Fitting a two-helix minibinder to NusG

Target, the transcription factor NusG (possibly one domain of it): MAGMNDEGRQWYVVCTYNGHENKVKENLEKRIESMGLQDCLYNIIIPEHVETVIKDGKKINKVTNMFPGYVLVEMVMTDEAWYVVRNTSGVSGFIGSSGGGAKPFPLQKHELDPILKNMGISTSAIEIDYAVGDEVNVISGPFAGKSGTVESIDFEKETAKVLIDFLGNQTPMEIDLVALEKTF
Starting binder, a 66-residue minibinder: MTEKELDEARAKRFRAYLRAYGYLSKLAKSEDEEIRRRAYEGIREVRREMIEETERIQRRYERENN

Backbone model:
Amino acid sequence: MAGMNDEGRQWYVVCTYNGHENKVKENLEKRIESMGLQDCLYNIIIPEHVETVIKDGKKINKVTNMFPGYVLVEMVMTDEAWYVVRNTSGVSGFIGSSGGGAKPFPLQKHELDPILKNMGISTSAIEIDYAVGDEVNVISGPFAGKSGTVESIDFEKETAKVLIDFLGNQTPMEIDLVALEKTF
Amino acid sequence: MTEKELDEARAKRFRAYLRAYGYLSKLAKSEDEEIRRRAYEGIREVRREMIEETERIQRRYERENN
Repeated sequence: MAGMNDEGRQWYVVCTYNGHENKVKENLEKRIESMGLQDCLYNIIIPEHVETVIKDGKKINKVTNMFPGYVLVEMVMTDEAWYVVRNTSGVSGFIGSSGGGAKPFPLQKHELDPILKNMGISTSAIEIDYAVGDEVNVISGPFAGKSGTVESIDFEKETAKVLIDFLGNQTPMEIDLVALEKTF
Repeated sequence: MTEKELDEARAKRFRAYLRAYGYLSKLAKSEDEEIRRRAYEGIREVRREMIEETERIQRRYERENN
């Protein structure tokens, strides 16, 4: 990519406590600056997917961490860089050490490529908080104010068939996923 | 469990996850809608399993070293 010398620059996986990935990234960035490590620590990323979530009648994009408990670091694996990363608050170690304090093996290209190619890309079309068999309220559209049981869900069409009580009969109606919310 | 055993367990689990993710991510690009849908579901399941295993391994290490 950058057309610069990549000798020794490779990607490694750093373990963190789940939920601490951003704190670790921030701490490492601070240590790079304060200790002058720009020549051996280059990029720190937290790989993420974007998922579509429908809740409370809204269709929103949710950013989801691909690898909770892990941070990817592009670095030259020197003794100093290894020590600094290993001893940064929230870091529990590198993946791929052979034990005994040995330095880790880097990610191979075939392991890294799927991660980088899928960053920021949705891994699911839609996530909803109701399922077949659940009772839902209709919150918009011509059936707003009614409720019924979800009979089936079509994620491609972004609709569900809902059994609505209409004129005393249970009638399946095709309703947009955004127009439904779980009762309770 | 020793620190070495913790590192080895983490590496084994993470590499297994990478292999599954790589396979499923290729399926997620299929022209067949059903295959794509199942691939996305698989990715979510494997991710959930990774989270659960990470927590299990960490709890065991802490229990045995406290």

NusG associates with RNA polymerase and influences how transcription proceeds. The site combines a greasy, aromatic patch (the target's Val13, Phe67 and Tyr70) with polar and charged neighbors, including the target's His49, Glu51, Asn65 and Glu111. Two binder helices cover it. From helix 1, binder Phe14 and Leu18 meet the patch, Arg15 pairs with the target's Glu111, and Tyr21 hydrogen-bonds to the target's His49. From helix 2, binder Arg47 and Met50 lie over the target's Phe67-Pro68 region. Structures and outcomes alike are computed: a prediction model's plausible guesses, not measurements. "The reference" below means the best design so far, and each variant is compared with it.

What happens if helix 1 takes Phe14Tyr and Tyr21Asp while helix 2 takes Arg44Val and Glu62Gln? The variant is strongly disfavored by the calculation, and the reference stays. Phe14 sat against the target's Val13, Phe67 and Tyr70, and Tyr21 against His49, Met66 and Pro114. The model no longer places the binder with confidence, so no new contacts can be read. A likely reason is that polar or charged groups suit these spots less well, but the four edits cannot be separated.

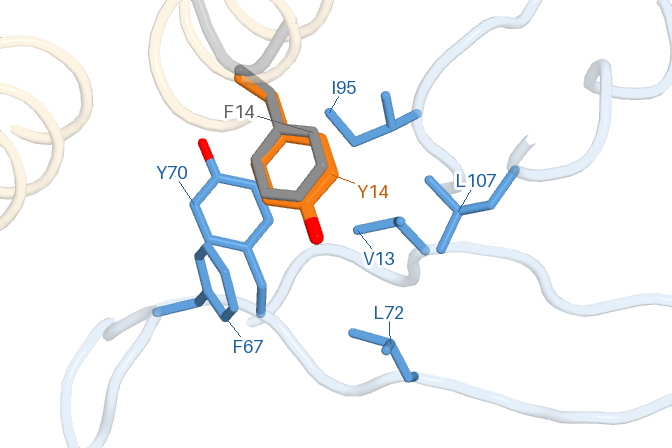
Phe14Tyr, with the variant laid onto the earlier design's pose: old side chain gray, new one orange, and the target's Val13, Phe67, Tyr70, Leu72, Ile95 and Leu107 blue. Throughout, dashed lines are the polar contacts of just the one model drawn; a bond that most other predictions lack is treated as absent in the text.

What does Glu45Arg do, made alone on helix 2? Predicted affinity rises, and the edit is carried forward. Neither the old acid nor the new base holds a steady contact with the target, so the contacts do not explain the gain. Because this edit stands alone, the gain does belong to it.

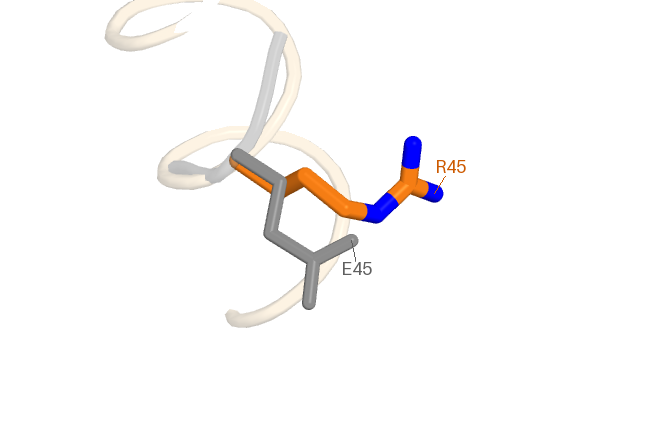
Glu45Arg, with no target residue close enough to be drawn.

Can helix 1 accept Glu3Gln, Phe14Asn and Leu18Thr, together with Glu55Leu on helix 2? Predicted affinity falls sharply, and the reference is kept. Phe14 and Leu18 both rested on the target's Phe67, with Leu18 also reaching Glu111 and Ile115. The model finds no pose it trusts for the variant. Small polar side chains probably fill a greasy patch poorly, though which edit does the harm is unresolved.

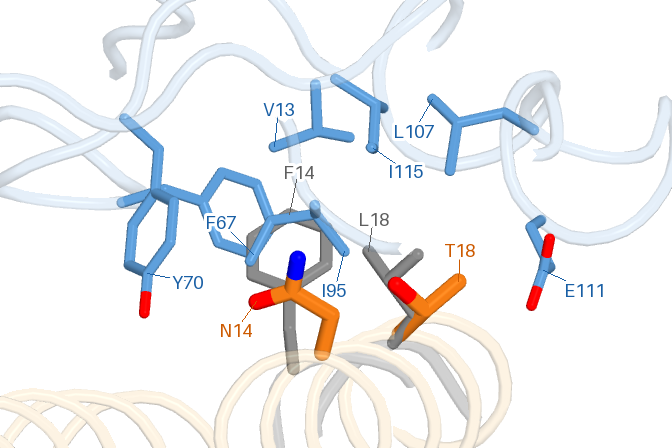
Phe14Asn and Leu18Thr, with the variant laid onto the earlier design's pose and the target's Val13, Phe67, Tyr70, Ile95, Leu107, Glu111 and Ile115 drawn.

What if Asp7Leu and Arg10Gly change the early part of helix 1? This variant is disfavored, and neither edit is kept. Asp7 made only a marginal contact with the target's Ser97, while Arg10 lay against Cys15. Again no reliable placement emerges. Glycine has no side chain to offer and tends to loosen helices, which may contribute, but the pair was tried only together.

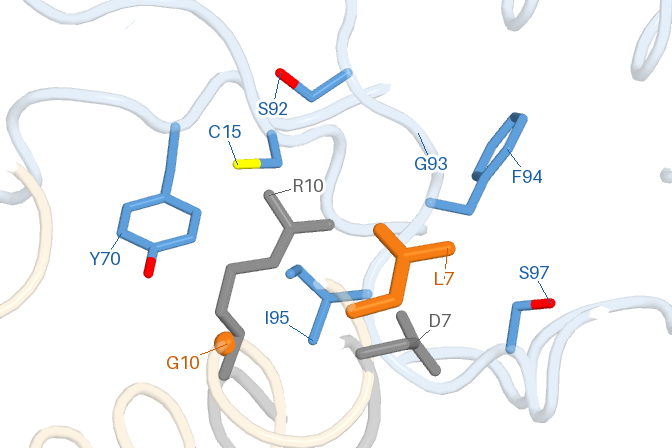
Asp7Leu and Arg10Gly, with the target's Cys15, Tyr70, Ser92, Gly93, Phe94, Ile95 and Ser97 drawn.

And Lys26Arg near the end of helix 1, with Asn66Ser at the binder's last residue? The calculation favors this variant, which becomes the reference. Neither position steadily touches the target before or after. Elsewhere, binder Tyr21 regains its hydrogen bond to the target's His49, while Arg10 and Met50 each lose a contact. These mixed shifts do not account for the gain.

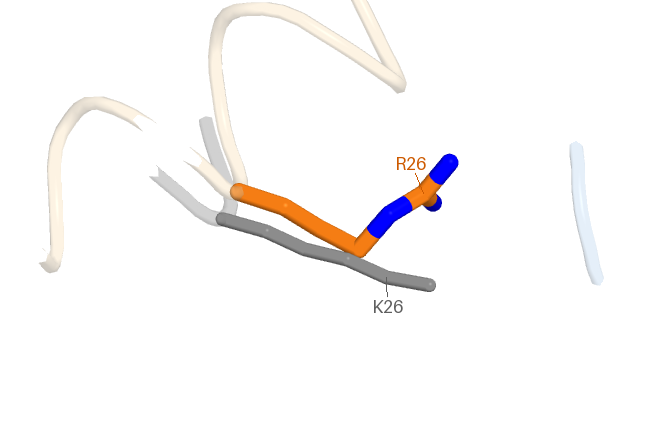
Lys26Arg, with no target residue close enough to be drawn.

Does it matter if Lys29Val and Tyr40Gln are made, one at the end of each helix nearest the turn? Hardly: predicted affinity is essentially unchanged, and the reference stands. Lys29 gives up slight contacts with the target's Lys117 and Asn118. Tyr40 had packed against Thr123 and Ala125, whereas Gln40 only grazes Ser124 and Ala125. That aromatic contact seems to contribute little here.

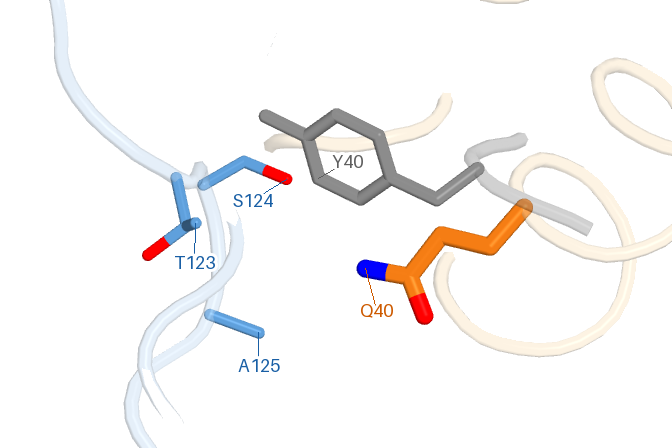
Tyr40Gln, with the target's Thr123, Ser124 and Ala125 drawn.

What follows from Thr2Ser, Tyr17Leu, Tyr40Glu and Tyr61Phe together? The variant is disfavored, so none of the four is carried forward. The binder shifts on the target. Leu17 loses Tyr17's packing on Phe67 and its hydrogen bond to the backbone of Met66, while Glu40 gains a hydrogen bond to His49 but sits near the like-charged Glu51. The lost Tyr17 contacts may outweigh the gain, although the shift blurs any assignment.

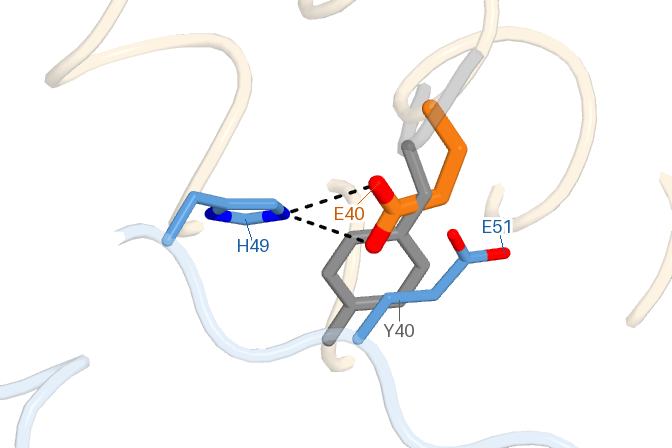
Tyr40Glu, with the old binder laid onto the new pose and the target's His49 and Glu51 drawn.

Is there room for Ala11His on helix 1, alongside Glu55His on helix 2? Predicted affinity drops by a large margin, and the reference remains. His11 packs on the target's Ile95 and Gly96, where Ala11 made only light contact, and His55 barely reaches Asn18. Meanwhile binder Tyr21 trades its hydrogen bond to His49 for one to Asn118. The bulkier residue at 11 may disturb the fit, but the edits are not isolated.

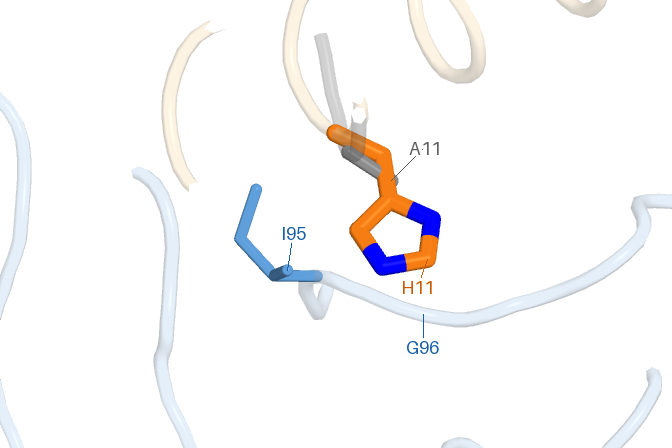
Ala11His, with the target's Ile95 and Gly96 drawn.

How does helix 2 fare with Ile35Thr and Met50Phe? Predicted affinity rises, and both edits are carried forward. Position 35 has no steady target contact either way. Phe50 keeps Met50's packing on the target's Tyr70 but loses that on Pro68. An aromatic ring may suit the tyrosine, though the contact count itself does not grow, and the two edits share the credit.

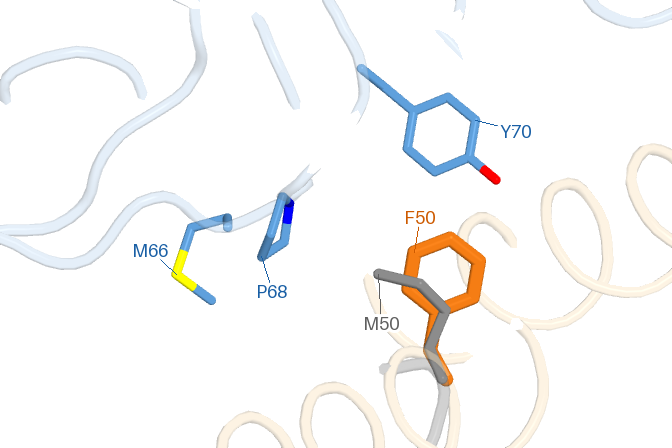
Met50Phe, with the target's Met66, Pro68 and Tyr70 drawn.

What becomes of the interface with Leu18Ile and Ser25Asn on helix 1, and Tyr40Phe and Arg47Val on helix 2? The calculation strongly disfavors this variant, and all four are dropped. Leu18 had packed on the target's Phe67, Glu111 and Ile115, Ser25 had hydrogen-bonded to Asn118, and Arg47 had packed on Thr64 and Met66 while hydrogen-bonding to the backbone of Asn65. No trustworthy pose replaces these. Valine cannot replace the arginine's hydrogen bond, one possible factor among several.

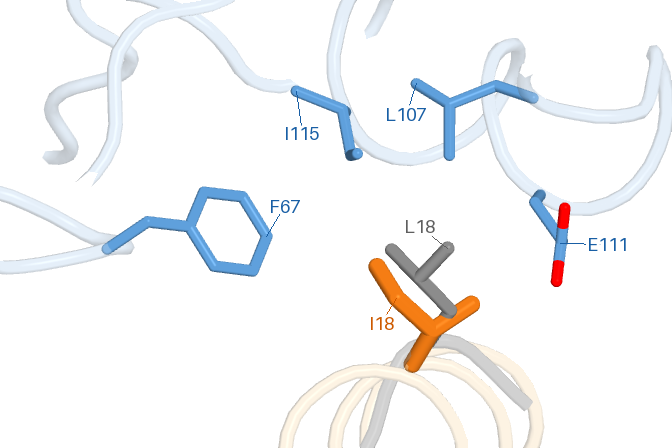
Leu18Ile, with the target's Phe67, Leu107, Glu111 and Ile115 drawn.

Would Leu18Phe, Ser25Leu, Tyr40Glu and Thr54Lys work as a set? Yes, by the calculation: predicted affinity rises, and all four enter the reference. Phe18 keeps the old contacts and adds the target's Leu72, Leu107 and Leu112. Leu25 packs on Ile115 and Asn118, Glu40 hydrogen-bonds to His49 despite nearby Glu51, and Lys54 hydrogen-bonds to Asn18 and the backbone of Pro68. Larger greasy contact and new polar ones plausibly both help, in unknown shares.

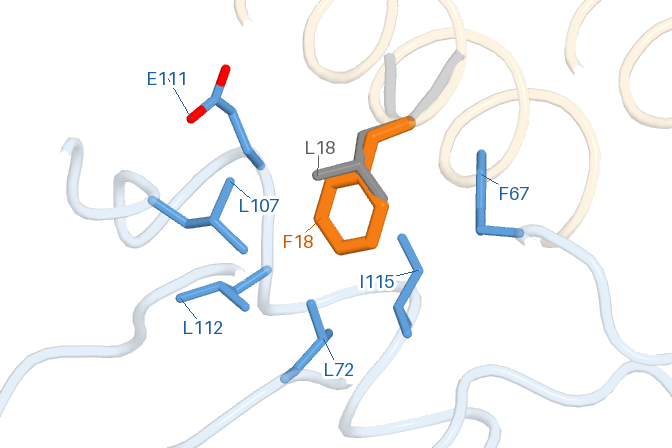
Leu18Phe, with the old binder laid onto the new pose and the target's Phe67, Leu72, Leu107, Glu111, Leu112 and Ile115 drawn.

What if Asp7Met is joined by Glu40Tyr, Ile43Leu and Val46Asn on helix 2? Predicted affinity falls heavily, and the reference is unchanged. Asp7 had hydrogen-bonded to the target's Ser98 and to the backbone of Gly96 and Ser97; Met7 merely brushes Phe94. Tyr40 returns to the Thr123-Ala125 stretch and gives up His49, and Leu43 touches His49 and Met66 only lightly. Methionine cannot make the aspartate's side-chain hydrogen bonds, a probable part of the loss.

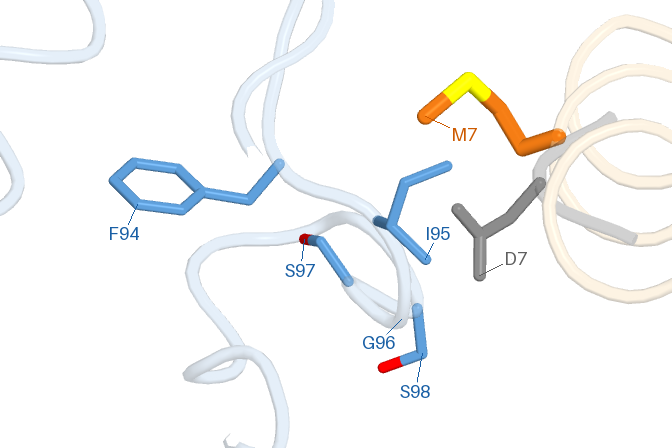
Asp7Met, with the target's Phe94, Ile95, Gly96, Ser97 and Ser98 drawn.

Can Arg10Leu and Tyr17Gly on helix 1 be combined with Arg47Tyr and Ile51Val on helix 2? They can: the variant is favored, and all four are carried forward. Tyr47 gives up the hydrogen bond to the backbone of Asn65 but packs on the target's Thr64, Asn65, Met66 and Pro68. Val51 still packs on Pro68, and positions 10 and 17 make only slight contacts before and after. The broader aromatic packing may be what helps.

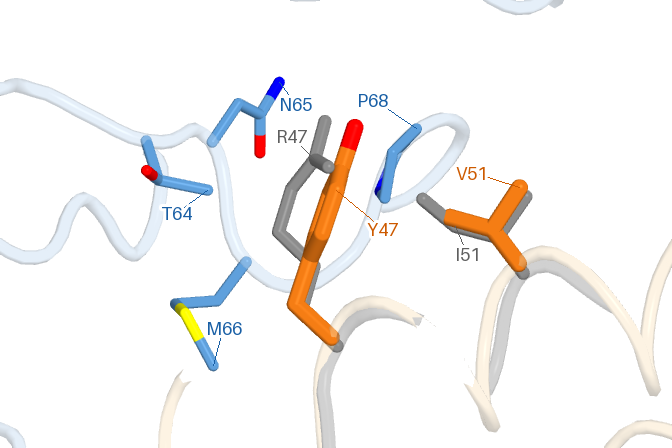
Arg47Tyr and Ile51Val, with the target's Thr64, Asn65, Met66 and Pro68 drawn.

What do Lys4Tyr, Arg15Gln, Arg26Trp and Lys54Arg bring? Predicted affinity falls, and the reference holds. Gln15 loses the salt bridge to the target's Glu111, as expected of an uncharged side chain. Trp26 loses Arg26's packing on Pro114, and Arg54 keeps the hydrogen bond to the backbone of Pro68 but not the one to Asn18 or the packing on Tyr70. Any of these losses could matter.

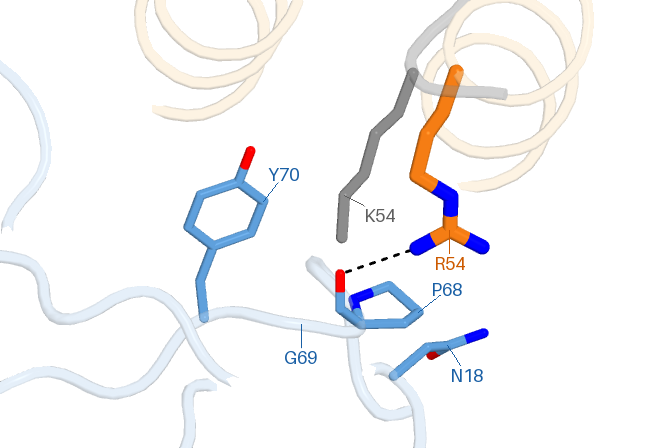
Lys54Arg, with the target's Asn18, Pro68, Gly69 and Tyr70 drawn.

Finally, how do Phe14Tyr, Tyr21Ala and Lys29Pro on helix 1 combine with Ile43Leu on helix 2? Very poorly: the variant is strongly disfavored, and the reference survives. Tyr21 had hydrogen-bonded to the target's His49 and packed on Met66, Phe67 and Ile115, contacts alanine is too small to replace. The model again offers no dependable pose, and the blame cannot be divided.

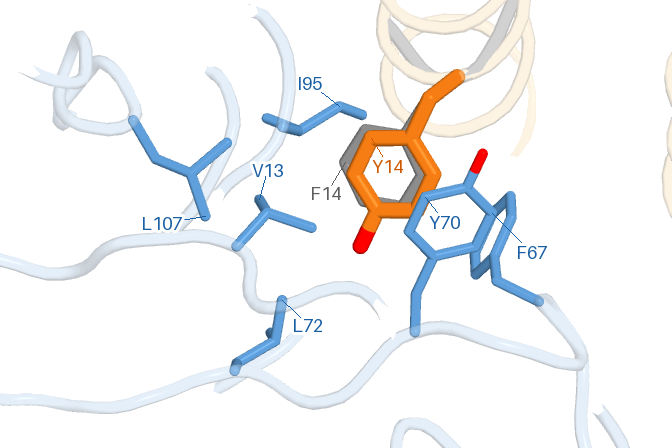
Phe14Tyr, with the variant laid onto the earlier design's pose and the target's Val13, Phe67, Tyr70, Leu72, Ile95 and Leu107 drawn.

The overall best is therefore the variant that brought in Arg10Leu, Tyr17Gly, Arg47Tyr and Ile51Val, on top of the edits kept earlier. Its predicted affinity is far above the start's, and its modelled interface is confident.

Best design: MTEKELDEALAKRFRAGFRAYGYLLRLAKSEDEETRRRAEEGIRRVYREFVEEKERIQRRYERENS

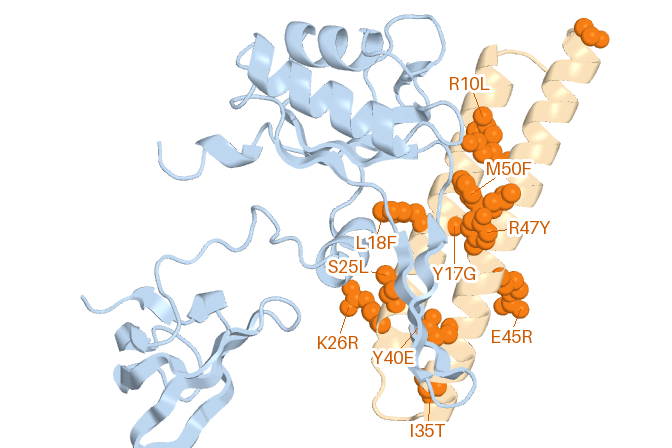
The whole final complex, target pale blue and binder pale orange, with the side chains that differ from the start as orange spheres.

What does this target want from a binder? The predictions favor a greasy, aromatic core: Phe14 against the target's Val13, Phe67, Tyr70 and Ile95, Phe18 against Phe67 and the surrounding leucines, and Phe50 and Tyr47 around Phe67, Pro68 and Tyr70. At position 18, threonine and isoleucine appear only in disfavored sets, phenylalanine in a favored one. Around this core, the predictions favor polar partners: Arg15 for the target's Glu111, Tyr21 for His49, Asp7 for Ser98, and Lys54 for Asn18 and the backbone of Pro68. Glu40 is less settled, since it occurs in both a favored and a disfavored set.

The predictions advise against polar replacements at 14, loss of the aromatic ring at 21, loss of charge at 15, and a greasy residue at 7. Even so, every such change came with others, and Phe14Tyr was always paired with a change at Tyr21, so these are leanings rather than proofs. Only Glu45Arg was tested alone, and its benefit, away from any steady contact, is a reminder that contacts do not tell the whole story.